Researcher: The target is a 2OG-Fe(II) oxygenase from Massilia, or possibly one domain of it, and the binder is an 83-residue minibinder.

Target sequence: MFNPRPQMRYVAIPGHAPCVVVDDFLRDPHALVAQAVAAQAQFAVDPANYYPGPELDLGRDTSLRLDEFFIQHVRRALGAQRTVSVAARLALATLQPAELHPLQRLCHRDCAELAPGVGAAAAVVYLFDDARLGGTGFYRPTQGPEHTARVLRDAHAGRVSPGHADGYLSASNADFELLCAIPARFNRAIFYDGEIFHAAQIAAPALLHPDPARGRLTMNGFFRFRKRSA

Starting binder sequence: MMTMEEVVELYKKMKKELKEYENGDPSSDEVDEFAADRGKLYRSSRDLIETNTFNDEELEYLDEISDLLIDGYNIIMDWYDRQ

The two are predicted to dock like this:
Amino acid sequence: MFNPRPQMRYVAIPGHAPCVVVDDFLRDPHALVAQAVAAQAQFAVDPANYYPGPELDLGRDTSLRLDEFFIQHVRRALGAQRTVSVAARLALATLQPAELHPLQRLCHRDCAELAPGVGAAAAVVYLFDDARLGGTGFYRPTQGPEHTARVLRDAHAGRVSPGHADGYLSASNADFELLCAIPARFNRAIFYDGEIFHAAQIAAPALLHPDPARGRLTMNGFFRFRKRSA
Amino acid sequence: MMTMEEVVELYKKMKKELKEYENGDPSSDEVDEFAADRGKLYRSSRDLIETNTFNDEELEYLDEISDLLIDGYNIIMDWYDRQ
């Protein structure tokens, strides 16, 4: 599945664990794109999450192979020890700004319901050639925790906060500061601490497309892990 | 599917072999068997984690297995690089 000699580097995220960037990640990334195209009808919107488009579960075998890479090459950078759970999905961003739920206009953290001593990590593998479809941005709140909580509650209640009316978050605003962004590149994987605010950097949503061969196709991994240093 | 006891026994076997191979020159057959055992250890430990609950001692073994998998991979790759 993986390139045995991937090109790895770390990108600093101020105040947080680094993002691990892995170029030439998959041995055959085109096979995965072809799989997405062949399974296009099986992609579905998951009402339990706020991803702005349909997803396809890749199953246990794929998730375990992704976890093997994570434990071998990534976990020390993120302070991870034993993996508690892992999942892998294909995801295709398709929603135009006017279709976005208020929560889909914000950055988010993957830390809901984490048990004590358990961390979250995520992986994103970009499976598209057009970098204008966008990479991933990392953010911090600009104001205190009460303000950020209010922004999130309003979005849950269906209200669009000022400064988020135009659509996808892709730059600093009054609520969130962009700390860094990782550009998309075909067959690039990024691994990062899921407890950092993050969002897809969809600055040109007009380029989004429902065809997996033309759109913003990613493979997304989701990890829960026992934190090192107990 | 392996039991927790069987997984712990495989871990102990591999931990001993890891120490021997760090300071020795194992045969190609020994390294191939160790690599196969590493794959089996990983998959069997994942099977257990997904289907069971554990006491503190068992959780410590699962954490130690997680560390051995890294060290085991590194020994295998270092050996192949020397050939």
């Amino acid at each position: 599945m993986f390139n045995p000699r991937p090109q790895m580097r770390y990108v600093a995220i101020p105040g947080h664990a680094p993002c691990v960037v892995v170029d030439d990640f998959l041995r055959d990334p085109h096979a995965l794109v072809a799989q997405a195209v062949a399974a296009q009808a099986q992609f579905a919107v998951d009402p339990a999450n706020y991803y702005p488009g349909p997803e396809l579960d890749l199953g246990r075998d794929t998730s375990l192979r992704l976890d093997e890479f994570f434990i071998q090459h990534v976990r020390r950078a993120l302070g991870a020890q034993r993996t508690v759970s892992v999942a892998a999905r294909l995801a295709l961003a398709t929603l135009q700004p006017a279709e976005l739920h208020p929560l889909q206009r914000l950055c988010h953290r993957d830390c809901a319901e984490l048990a004590p001593g358990v961390g979250a990590a995520a992986a994103v593998v970009y499976l598209f050639d057009d970098a204008r479809l966008g990479g991933t941005g990392f953010y911090r709140p600009t104001q205190g925790p009460e303000h950020t909580a209010r922004v999130l509650r309003d979005a849950h209640a269906g209200r669009v906060s000022p400064g988020h009316a135009d659509g996808y978050l892709s730059a600093s605003n009054a609520d969130f500061e962009l700390l860094c962004a990782i550009p998309a590149r075909f067959n690039r994987a990024i691994f990062y601490d899921g407890e950092i605010f993050h969002a897809a950097q969809i600055a040109a949503p007009a380029l989004l497309h429902p065809d997996p061969a033309r759109g913003r196709l990613t493979m997304n991994g989701f990890f829960r892990f026992r934190k090192r240093s107990a | 599917m392996m039991t927790m006891e069987e997984v712990v026994e495989l871990y102990k076997k591999m931990k001993k072999e890891l120490k021997e191979y760090e300071n020795g020159d194992p045969s190609s057959d020994e390294v191939d068997e160790f690599a196969a055992d590493r794959g089996k250890l990983y998959r069997s430990s994942r099977d257990l984690i997904e289907t069971n609950t554990f006491n503190d001692e068992e959780l410590e073994y699962l954490d130690e297995i997680s560390d051995l998998l890294i060290d085991g991979y590194n020994i295998i790759m270092d050996w192949y690089d020397r050939q």

Where do they meet?

Modeller: At a helical stretch of the target from R60 to R76, together with the loop and strand from Q81 to S85. The site is rich in arginine, with nonpolar surface at L64 and I71, and the binder faces it with its second and third helices. All structures here are computed, and every change in binding reflects how a prediction model rates the mutant's interface, with nothing measured.

Researcher: Each mutation goes into the best design so far, the parent. What does S66T do in the binder's third helix?

Modeller: The modelled interface improves. Serine hydrogen-bonds to the target's R75 and rests against R82, whereas threonine only grazes those residues and Q81. Elsewhere, the binder's I70 gains a backbone hydrogen bond with the target's Q72, and its D81 gains a salt bridge to R5. Binder D67 loses its bridge to R228, and binder L69 leaves I71. Since threonine itself touches so little, the benefit may come from a shift in how the helix sits. S66T is carried forward.

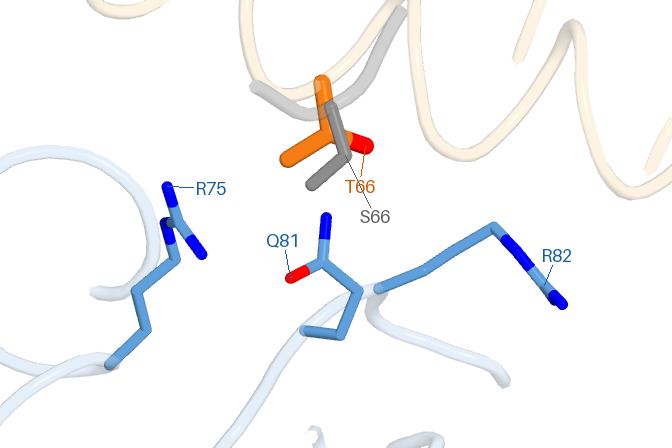
S66T beside target R75, Q81 and R82, with the old side chain in gray, the new one in orange and target residues in blue. Each close-up shows one of several predicted models, with close polar atoms joined by dashes; the description keeps to bonds found in a majority of the models.

Researcher: What about R43Q, in the second helix?

Modeller: This mutant scores below the parent. The binder's arginine forms a salt bridge with the target's D61 and lies against L64, though it also sits near the like charges of R60 and R65. Glutamine removes that repulsion, but gives up the bridge and merely brushes R60 and L64. The lost contacts may outweigh the relief, and R43 stays.

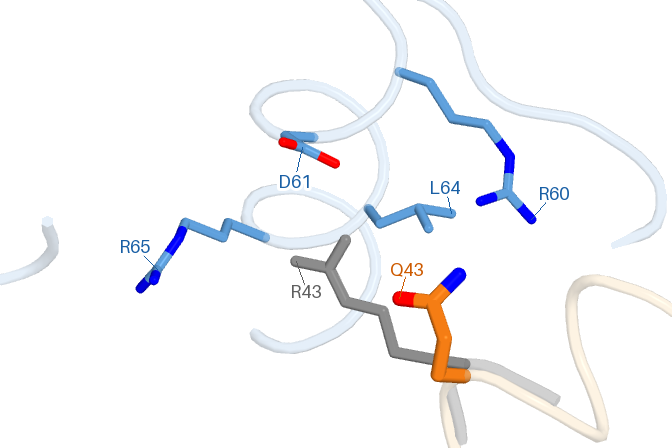
R43Q with target R60, D61, L64 and R65.

Researcher: And M77V, toward the end of the third helix?

Modeller: The modelled interface is essentially unchanged. Methionine only just reaches the target's R5, and the shorter valine has no lasting contact, so there seems to be little to lose. The parent keeps methionine.

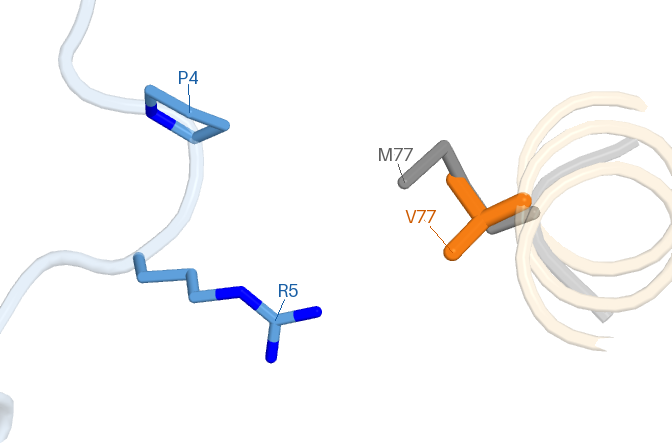
M77V with target P4 and R5.

Researcher: How does R43Y compare?

Modeller: It scores about level with the parent. Tyrosine loses both the salt bridge to the target's D61 and the nearby charge repulsion, while keeping contact with L64. The bridge is therefore dispensable, and a ring lying on the leucine may be enough to compensate. With no gain, the mutation is left out.

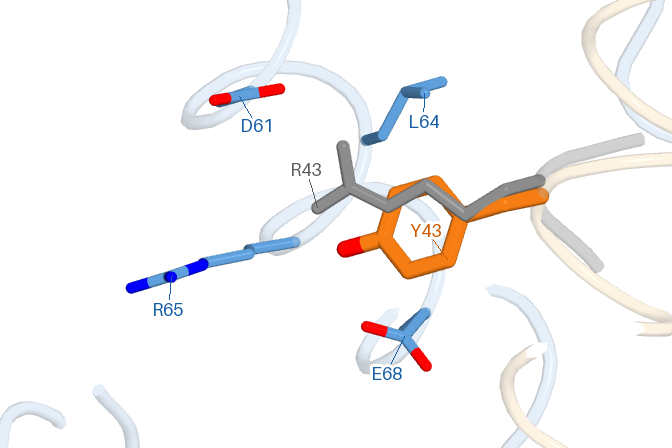
R43Y with target D61, L64, R65 and E68.

Researcher: What happens with R38L, earlier in that helix?

Modeller: The modelled interaction gets much weaker. The binder's arginine pairs with the target's E68, while leucine, shorter and uncharged, finds no stable partner. The binder's I70 and N74 also lose their contacts with the target's Q72. That suggests the salt bridge helps hold the neighbouring helix in place too. R38 is retained.

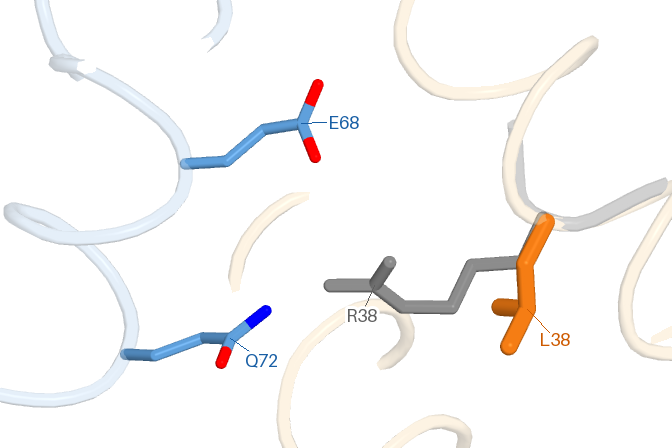
R38L with target E68 and Q72.

Researcher: What does E50Q do, near the end of the second helix?

Modeller: The modelled interface deteriorates sharply. Glutamate forms a salt bridge with the target's R60, and with glutamine the binder can no longer be placed with confidence, so there are no new contacts to interpret. The two side chains are almost the same size and shape, which points to the negative charge as the important feature. E50 stays.

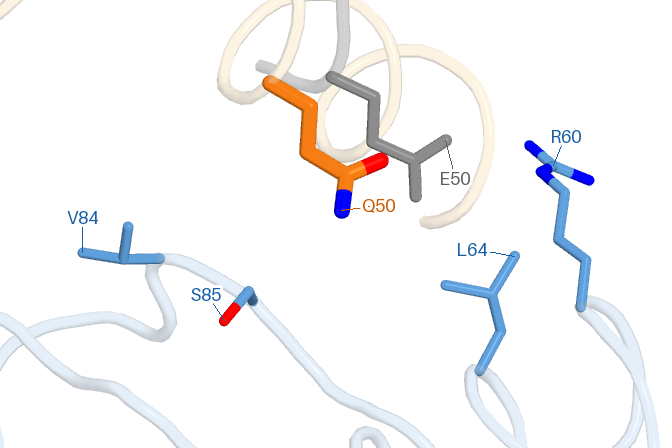
E50Q with target R60, L64, V84 and S85.

Researcher: And F54L, in the loop between the second and third helices?

Modeller: It scores above the parent. Neither phenylalanine nor leucine holds a contact with the target here, but the binder's L59 now settles against the target's R82. A smaller side chain in the loop may let the start of the third helix sit differently, although the contacts don't establish that. F54L joins S66T in the parent.

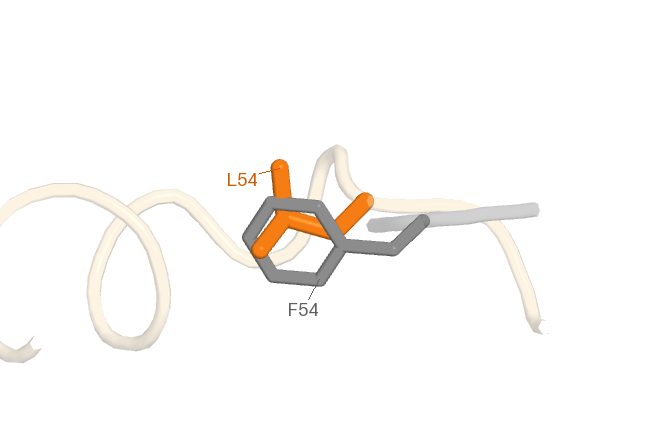
F54L, with no target residue near enough to be drawn.

Researcher: How does I49W fare, in the second helix?

Modeller: There is no appreciable change in the modelled interaction. Isoleucine skims the target's R82, T83 and V84. The much larger tryptophan makes firmer contact with V84, but the binder's L59 loses its contact with R82. One contact appears to be traded for another, and the parent keeps I49.

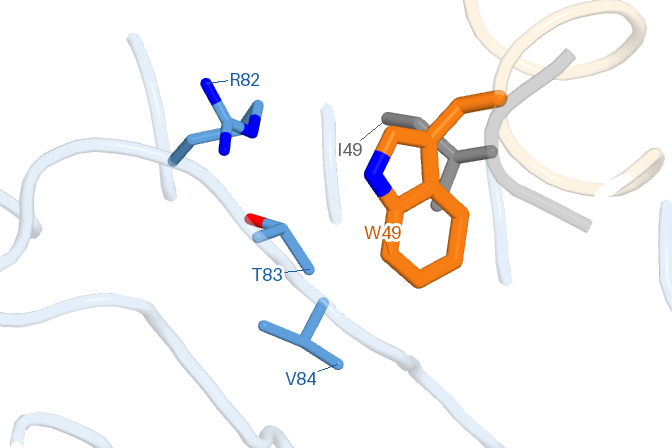
I49W with target R82, T83 and V84.

Researcher: What about R46N, in the same helix?

Modeller: This mutant falls far below the parent in score. The binder's arginine lies along the target's L64 and T83 and hydrogen-bonds to the backbone of T83 and V84. Asparagine keeps only the L64 contact, and the binder's R43 comes away from that leucine. Asparagine can donate hydrogen bonds, but is probably too short to reach this backbone. The mutation is dropped.

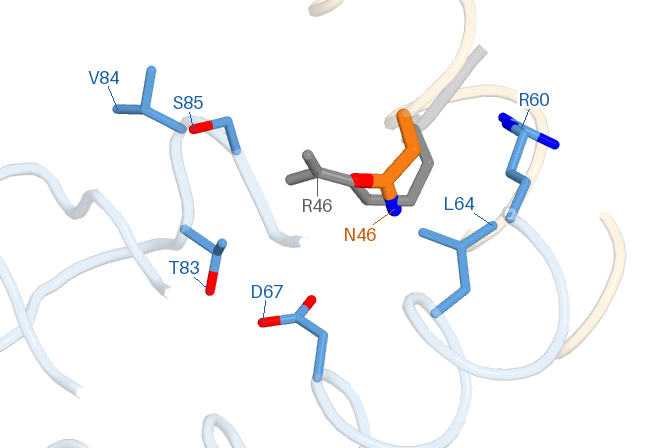
R46N with target R60, L64, D67, T83, V84 and S85.

Researcher: And R46S?

Modeller: The modelled interface deteriorates greatly here as well. Serine still touches the target's L64, but the T83 contact and the backbone hydrogen bonds are gone. The binder's I49 gains contact with V84, without making up the loss. Both short polar replacements suggest that this position needs arginine's reach and hydrogen-bonding tip, so R46 remains.

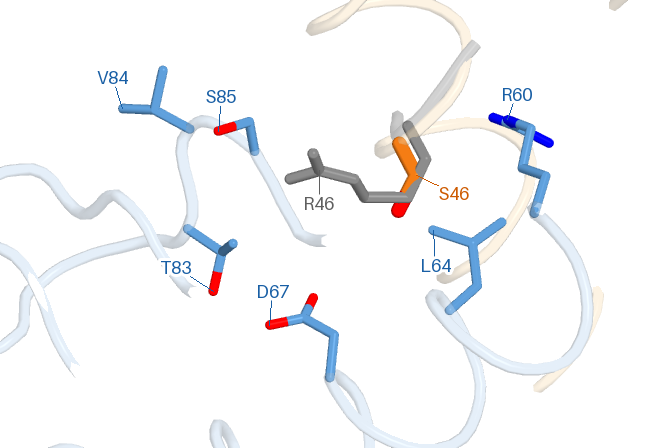
R46S with target R60, L64, D67, T83, V84 and S85.

Researcher: What does L62E do, in the third helix?

Modeller: The score is much the same as the parent's. Leucine rests against the target's R82, while glutamate makes only glancing contact and forms no salt bridge. Placing an acid near an arginine evidently doesn't guarantee that they pair. The parent keeps L62.

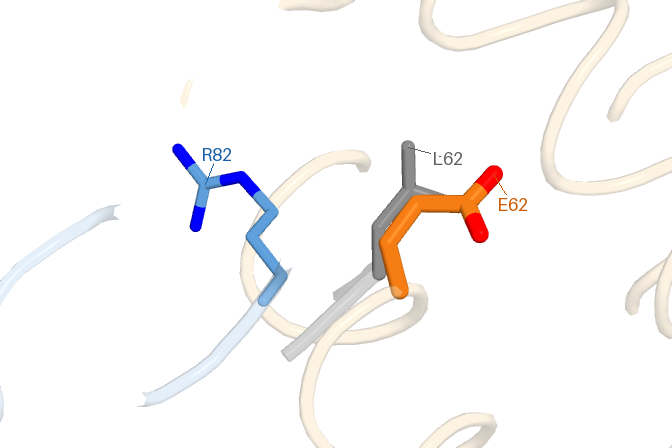
L62E with target R82.

Researcher: How about D47Y, in the second helix?

Modeller: The modelled interaction becomes far weaker. Aspartate forms a salt bridge with the target's R60, which tyrosine hardly reaches. The binder's R43 is also displaced, moving away from R60 and losing its contacts with D61 and L64. Both the missing charge and the ring's bulk could contribute, and this mutant cannot separate them. D47 is kept.

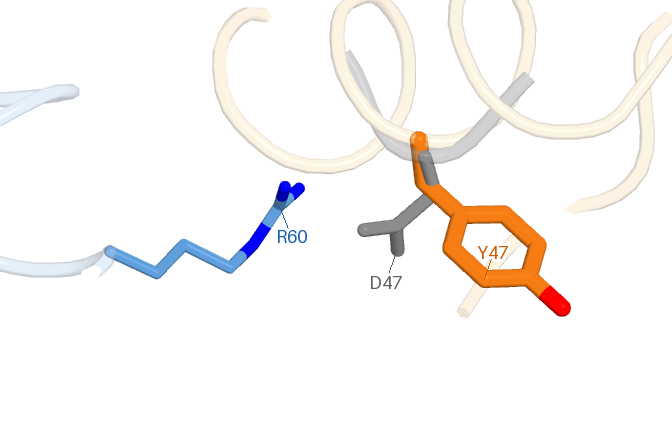
D47Y with target R60.

Researcher: What happens with E50H?

Modeller: It scores far below the parent. Glutamate lies against the target's R60 and pairs with its charge, whereas histidine leaves the binder's placement uncertain. Like glutamine, histidine can form hydrogen bonds but offers no negative charge, which strengthens the inference that R60 needs an acidic partner here. E50 stays.

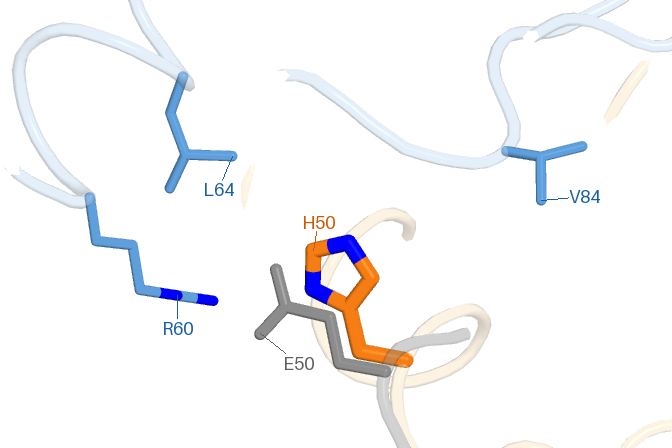
E50H with target R60, L64 and V84.

Researcher: And I70E, in the third helix?

Modeller: The modelled interface improves greatly. Isoleucine lies against the target's I71, Q72 and R75, with a backbone hydrogen bond to Q72. Glutamate instead forms salt bridges with R75 and R76 and rests along R76. Around it, the binder's D67 also pairs with R76, its T66 meets I71 and its Y73 meets H73, although its N74 loses a hydrogen bond to Q72. The adjacent arginines seem better served by an acid than by a hydrophobic side chain, and the helix gains contacts on either side. I70E is carried forward.

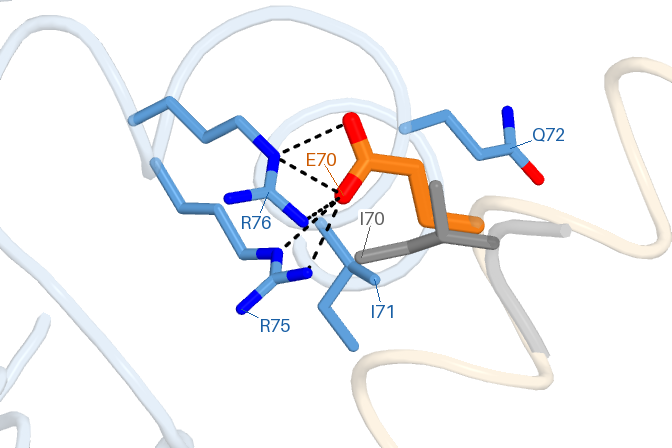
I70E with target I71, Q72, R75 and R76.

Researcher: What does M77Q do in that parent?

Modeller: The modelled interaction holds about steady. Methionine lightly brushes the target's P4 and R5, and glutamine makes no persistent contact. As with valine, the result suggests that this position contributes little. Methionine remains.

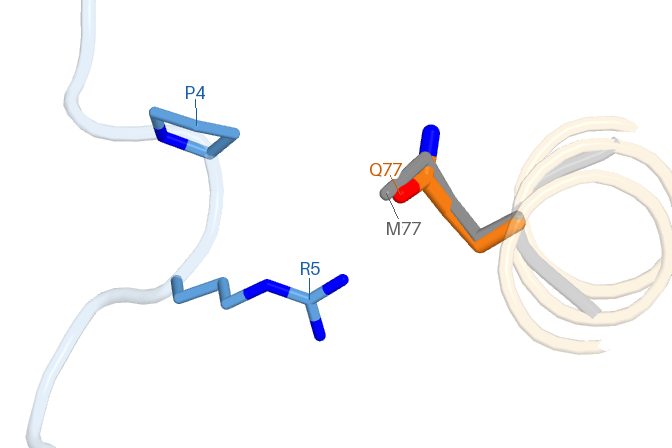
M77Q with target P4 and R5.

Researcher: And R43H?

Modeller: It scores about the same as the parent. Arginine's bridge to the target's D61, its firm contact with L64 and its repulsion from R60 give way to faint contacts with R60, L64 and E68. The binder's T66 also gains contact with R82. Both ring-shaped replacements are tolerated, but histidine touches the target about as lightly as glutamine does, so the local contacts don't explain why only glutamine scores lower. R43 is kept.

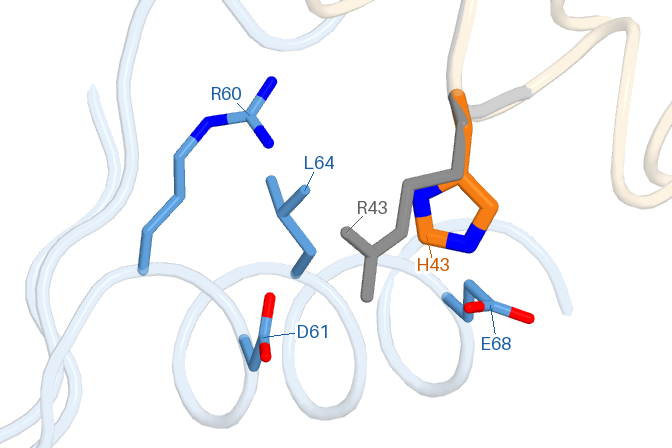
R43H with target R60, D61, L64 and E68.

Researcher: Which design is best overall?

Modeller: The one carrying F54L, S66T and I70E. It scores far above the starting design, and its interface is predicted with confidence, though whether it really binds is unknown.

Final binder sequence: MMTMEEVVELYKKMKKELKEYENGDPSSDEVDEFAADRGKLYRSSRDLIETNTLNDEELEYLDEITDLLEDGYNIIMDWYDRQ

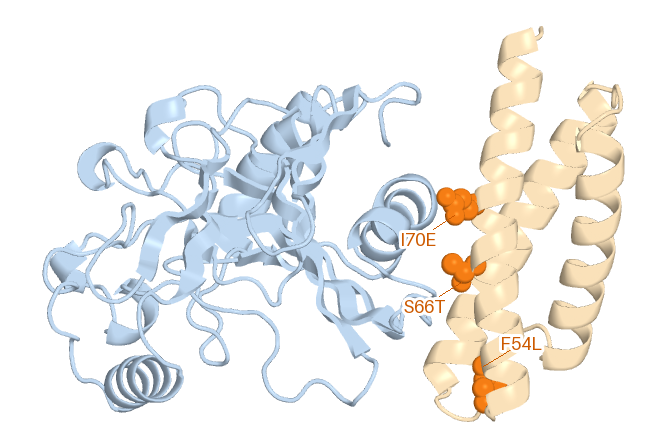
The whole final complex, with the target in pale blue, the binder in pale orange and the side chains that differ from the start as orange spheres.

Researcher: So what does this target want from a binder?

Modeller: The predictions favor acids positioned to pair with its arginines: binder D47 and E50 for R60, and binder E70, alongside D67, for R75 and R76. They also favor long basic side chains at particular points, with binder R38 pairing with E68 and binder R46 reaching the backbone of T83 and V84. Threonine at binder position 66 and leucine at 54 help, perhaps by adjusting how the third helix sits.

The binder's Y42 covers the target's L64 and I71 and hydrogen-bonds to the target's D67, while binder D63 pairs with R82. These look useful, but neither is mutated here, and nor is the binder's D67.

Binder positions 49, 62 and 77 tolerate the replacements tried without gaining from them, and 43 accepts tyrosine or histidine but fares worse with glutamine. Above all, the predictions argue against removing the acids facing R60, shortening R46 or replacing R38 with a nonpolar side chain such as leucine.